Student: The site on S-adenosylmethionine decarboxylase proenzyme from Enterocloster mixes greasy side chains with charges of both signs. How does a helical minibinder cover such a surface?

The target sequence is: MTGKETDIAEARQLIVDLYGCRTSCIDDVDSIKNVIHMVCQCIGAGIVEECYHKFSPMGISAVAVITTSHISIHTWPEYGYAAVDIFSCQEDIPGEICRLLTESLKAEQAETRLIKRALNRAKEDVHG

The starting binder is: SSHKRIVSIMGDIAKEKIKNKASPEEQAEIKALIDELLEKDVNRLQAVLSDFFQKKLPPKELAANIRRALAQ

Predicted structure:
Amino acid sequence: MTGKETDIAEARQLIVDLYGCRTSCIDDVDSIKNVIHMVCQCIGAGIVEECYHKFSPMGISAVAVITTSHISIHTWPEYGYAAVDIFSCQEDIPGEICRLLTESLKAEQAETRLIKRALNRAKEDVHG
Amino acid sequence: SSHKRIVSIMGDIAKEKIKNKASPEEQAEIKALIDELLEKDVNRLQAVLSDFFQKKLPPKELAANIRRALAQ
């Protein structure tokens, strides 16, 4: 019997805030979809389900359920700002993903945070 | 171009993923193969890298696939 990678030590969220993004890159649904698909390729995740919403007069919220959890992107083109959340249990390349997002959205600046989620605590509570 | 720069970053991601799975010699070889295919056919490199990420291929197979793409 083989299960999905149940022995993964922890789940992680990579939080990326992107500033000075080109408006045409962050107010276009196809641009945001391409970015999500490219990140999924790079982390080796499959897309299970995805949803894109274009706000009026501008701005996009996008969420993709992926095989390792989710990716979301929310944009405020009026401020040149994009908020990216990548929840994956095997993400180990935060710097490179940040570079990819920066180049793809033509951001002037980016900030990242990597947050460990408490999967190990939850496993311990069940068995211990 | 923007596309080429993006694919170049994907190549850097692949190099990081093999860092602890390949000898320094094999890492240098794969770097050279990525750089060569990036210059010859950006789209082919992107396809090879995408397959490498998705199937979680070992370094030896990445190298073989890049060589195959260069031969086309």

Tutor: Every structure and outcome here is computed rather than measured. The binder's first helix lays I6, I9, M10 and I13 across a patch that includes target M38, C42, I93 and L100. Alongside, binder R5 and D12 form salt bridges with target E103 and R99. From the third helix, F53 rests against target Q41 and C42. This is our first reference, and any design that improves on the reference replaces it.

Student: Should I worry that I13S with F53W might wreck binding?

Tutor: Yes, binding is predicted to worsen greatly. The binder has no reliable placement. Serine probably gives up I13's packing against target C42, I93 and E96, while tryptophan may crowd target Q41 and C42, but their effects cannot be separated.

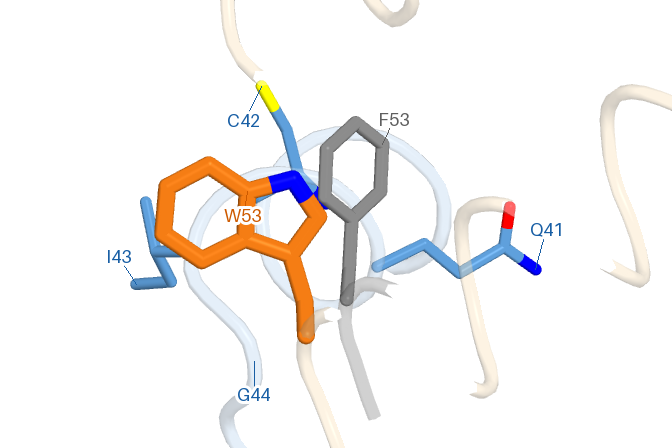
F53W beside target Q41, C42, I43 and G44, with the old side chain gray, the new one orange and target residues blue. Each close-up shows one of several predicted models, with close polar atoms joined by dashes; the discussion ignores those that don't recur across predictions.

Student: How does I9T with E16A fare against the reference?

Tutor: About equally in the prediction, so neither is kept. Threonine still touches target R99 and L100 and forms hydrogen bonds to R99 and E103, while binder R5 loses its salt bridge. Alanine removes a negative charge near target E96, so gains and losses may cancel.

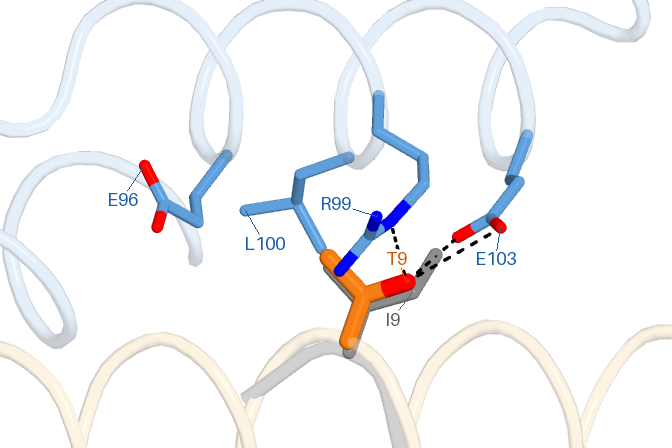
I9T beside target E96, R99, L100 and E103.

Student: What do I6D, I9W, M10Y and D12Y together do to binding?

Tutor: Predicted binding becomes far weaker, and the binder's position is uncertain. Plausibly, a charge near target M38, two bulky rings on the packing face and loss of the bridge to target R99 are too much together. No single change can be blamed.

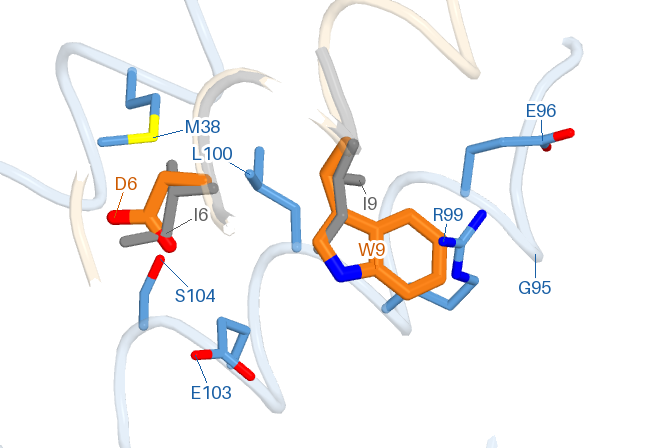
I9W and I6D laid onto the reference pose, near target M38, R99, L100 and E103.

Student: Would you expect K15M with S50G to bind less well?

Tutor: No, better binding is expected, and this becomes the reference. Binder position 15 has no steady contact either way, and glycine gives up S50's hydrogen bond to target Q41. Binder I13 shifts from target I93 to P94, which binder E16 also touches. These contacts do not clearly explain the gain.

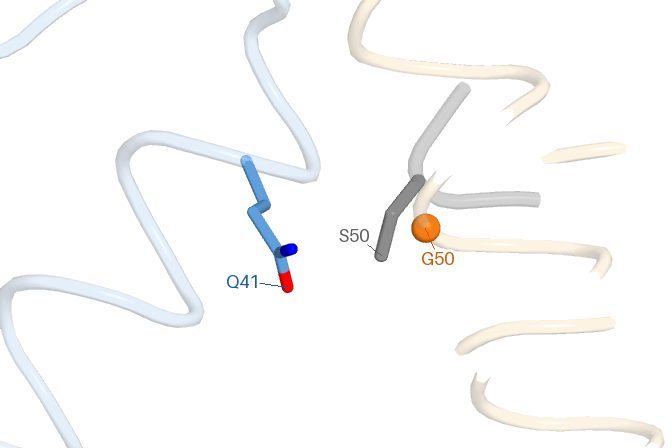
S50G beside target Q41.

Student: Is I9T alone a cause for concern?

Tutor: Yes, predicted binding worsens sharply. Threonine again touches target R99 and L100 and hydrogen-bonds to E103, and binder R5 again loses its salt bridge. Losing nonpolar surface may be costly, but the earlier design tolerates it, so E16A or the different background apparently matters.

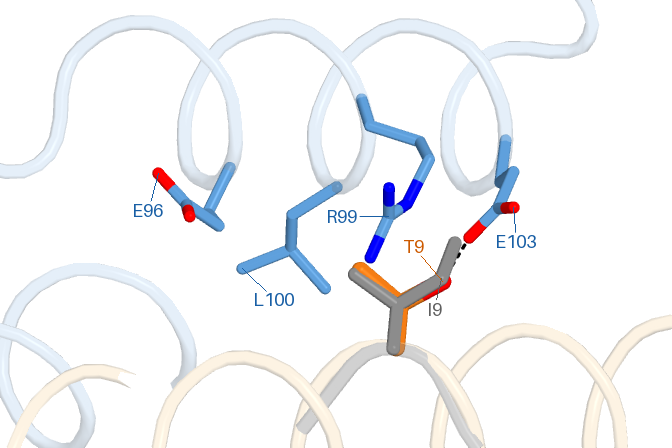
I9T among target E96, R99, L100 and E103.

Student: How does I6M compare?

Tutor: It is predicted to fare worse. Methionine keeps contact with target M38 and E103 and reaches L100, but farther along the helix, binder E16 and K17 lose hydrogen bonds to the target backbone. The longer side chain may nudge the helix out of position.

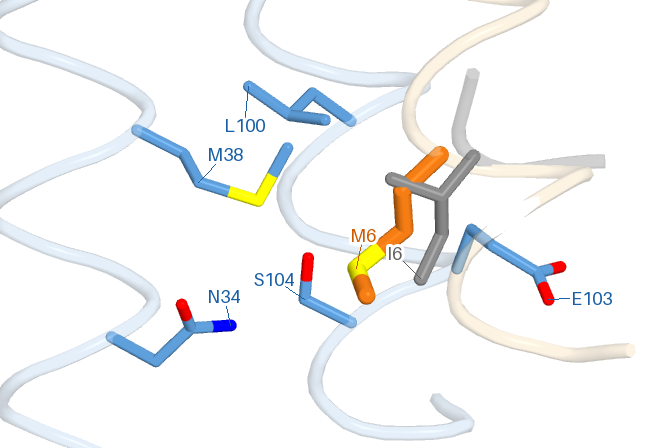
I6M beside target M38, L100, E103 and S104.

Student: What consequence does F53M have?

Tutor: Modelled binding becomes stronger, and M53 joins the reference. Where the ring touches target Q41 and C42, methionine here touches only C42. Binder Q54 gains a hydrogen bond to the backbone of target A45, and binder K56 a salt bridge with target E91. A slimmer, flexible side chain may let these neighbors settle.

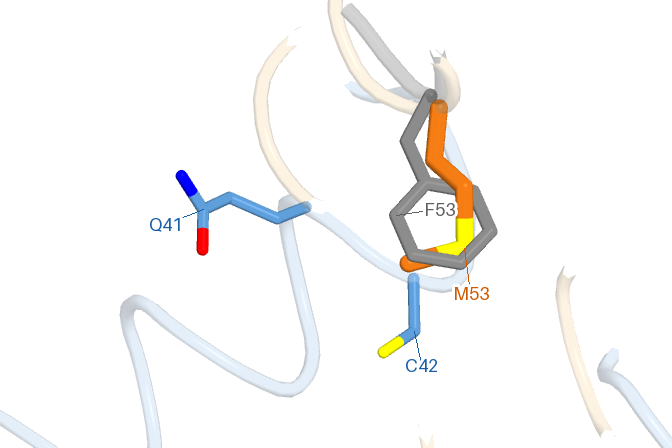
F53M beside target Q41 and C42.

Student: Would one anticipate weaker binding from H3F, I6A, E16A and E36R together?

Tutor: No, the prediction is better binding, and all four carry forward. F3 packs against target M38, whereas histidine has no steady contact. A6 keeps M38 but lets go of target E103 and S104. A16 gives up target P94 and G95, while position 36, on the second helix, stays clear of the target. A new ring beside a smaller neighbor may cover M38 better, though no change is isolated.

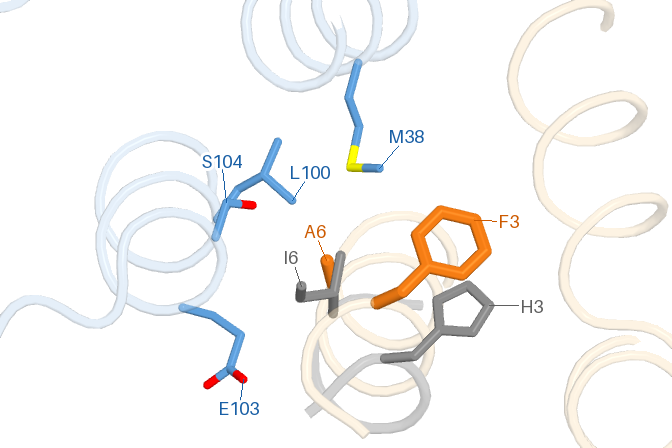
I6A and H3F near target M38, L100, E103 and S104.

Student: Might D12I with M53R spoil binding?

Tutor: Yes, it is predicted to be much worse, with no dependable bound arrangement. Isoleucine cannot preserve D12's bridge to target R99, and arginine brings charge to where M53 now lies against target Q41 and C42. Either could be responsible.

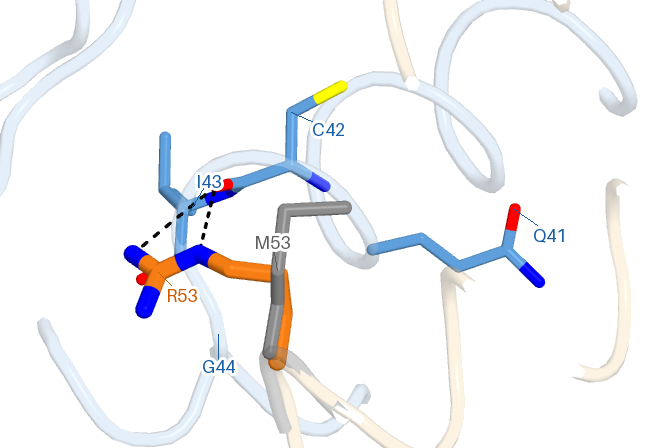
M53R beside target Q41, C42, I43 and G44.

Student: How does M53L measure up to the reference?

Tutor: It fares worse in the prediction. Leucine touches the same target residues, Q41 and C42, while binder I9 loses target E103 and binder K17 gains a bridge to target E91. The contacts give no clear cause, though branched leucine may fit less comfortably than methionine.

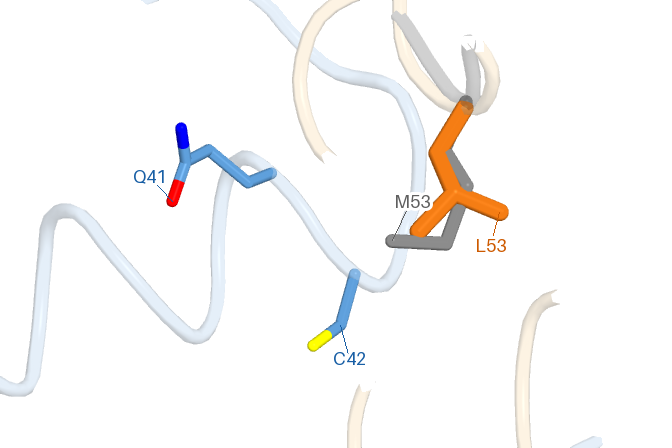
M53L beside target Q41 and C42.

Student: What effect does L57Q have?

Tutor: Essentially none on computed binding, so the reference stays. Neither side chain at this binder loop position steadily touches the target, and the loss of binder I13's contact with target I93 seems tolerated.

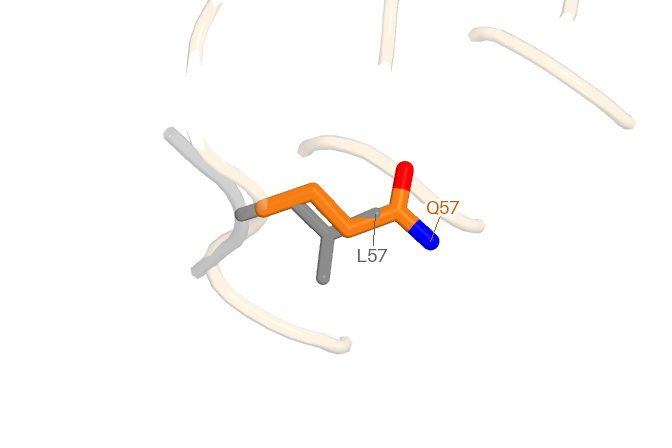
L57Q, with no target residue close enough to draw.

Student: Should R5K be expected to bind less well?

Tutor: No, comparable binding is expected, and R5 stays. Lysine still lies against target E103 and near K106 but lacks arginine's salt bridge. That bridge may be dispensable, or offset by binder K17's new hydrogen bond to the backbone of target C42.

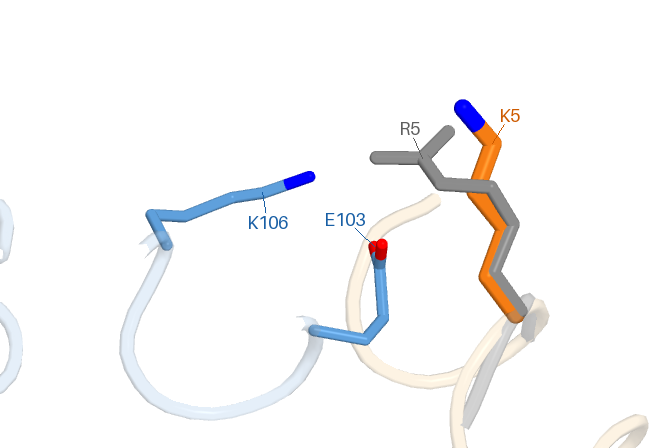
R5K beside target E103 and K106.

Student: Need I worry about Q27R?

Tutor: No, it seems to leave predicted binding alone, and it is not kept. Neither residue at this second-helix position makes lasting contact with the target, which probably explains the indifference.

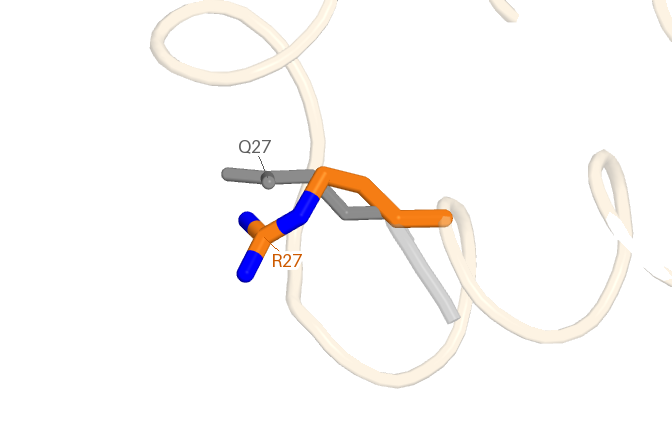
Q27R, with no target residue near enough to show.

Student: Briefly, how does R5E fare?

Tutor: Worse, by the prediction. Glutamate still touches target E103, but the salt bridge gives way to neighboring negative charges. Their repulsion probably outweighs any relief from removing a positive charge near target K106.

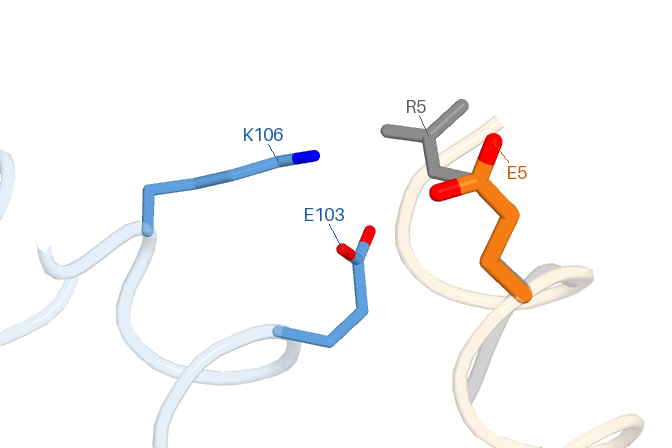
R5E beside target E103 and K106.

Student: What follows from combining F3I, R5H, A6N and K17Y?

Tutor: Modelled binding becomes far weaker. I3 only grazes target M38, and H5 touches target E103 without a salt bridge. N6 adds contact with target L100 and a hydrogen bond to S104, while Y17 reaches target I93 and the C42 backbone. Elsewhere, binder S2 loses its hydrogen bond, and binder M53 and Q54 leave target Q41. The new contacts apparently fail to repay the losses, but blame cannot be apportioned.

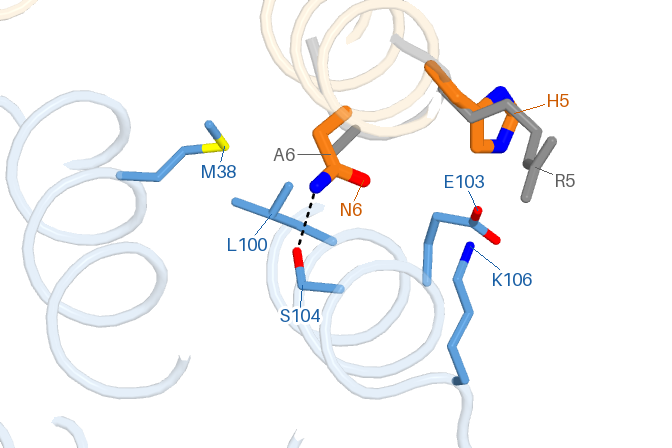
A6N and R5H near target M38, L100, E103, S104 and K106.

Student: Would you anticipate weaker binding with R5D?

Tutor: Yes, weaker binding is predicted. Aspartate trades the bridge to target E103 for one to target K106, yet remains against negatively charged E103. As with glutamate, that repulsion seems to dominate.

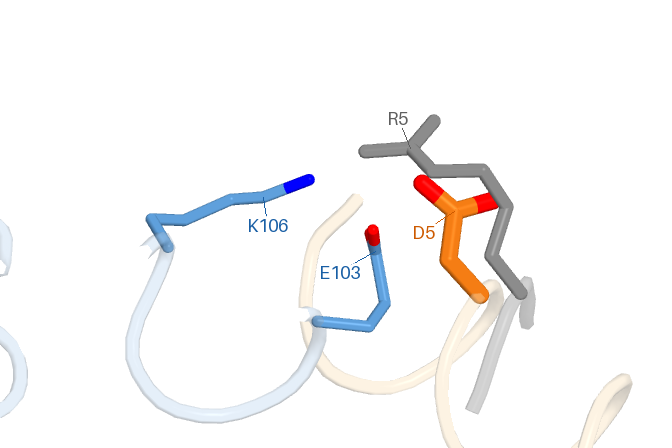
R5D beside target E103 and K106.

Student: Which design comes out best overall?

Tutor: The one carrying H3F, I6A, K15M, E16A, E36R, S50G and F53M. It is predicted to bind far better than the start, with a confidently modelled interface.

Its sequence is: SSFKRAVSIMGDIAMAKIKNKASPEEQAEIKALIDRLLEKDVNRLQAVLGDFMQKKLPPKELAANIRRALAQ

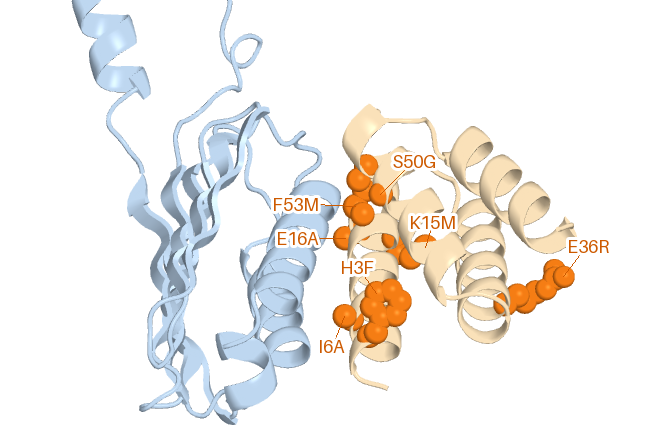
The final complex, with the target pale blue, the binder pale orange and side chains that differ from the start as orange spheres.

Student: So what does this target want from a binder?

Tutor: The predictions favor a nonpolar face on the first helix: F3 and a small A6 over target M38, I9 against target L100, and M10 and I13 around target C42. Support for F3 and A6 comes from a combined change, and M10 and I13 are never varied alone.

At the edge, they favor arginine or lysine at binder position 5 beside target E103, and the best design retains D12 opposite target R99. On the third helix, flexible methionine at 53 is preferred to phenylalanine or leucine, with nearby binder Q54 and K56 hydrogen-bonding to the target backbone.

They argue against an acid at binder position 5, methionine at 6, threonine at 9 as a lone change, and combinations that put charged, polar or much bulkier side chains into the packing face.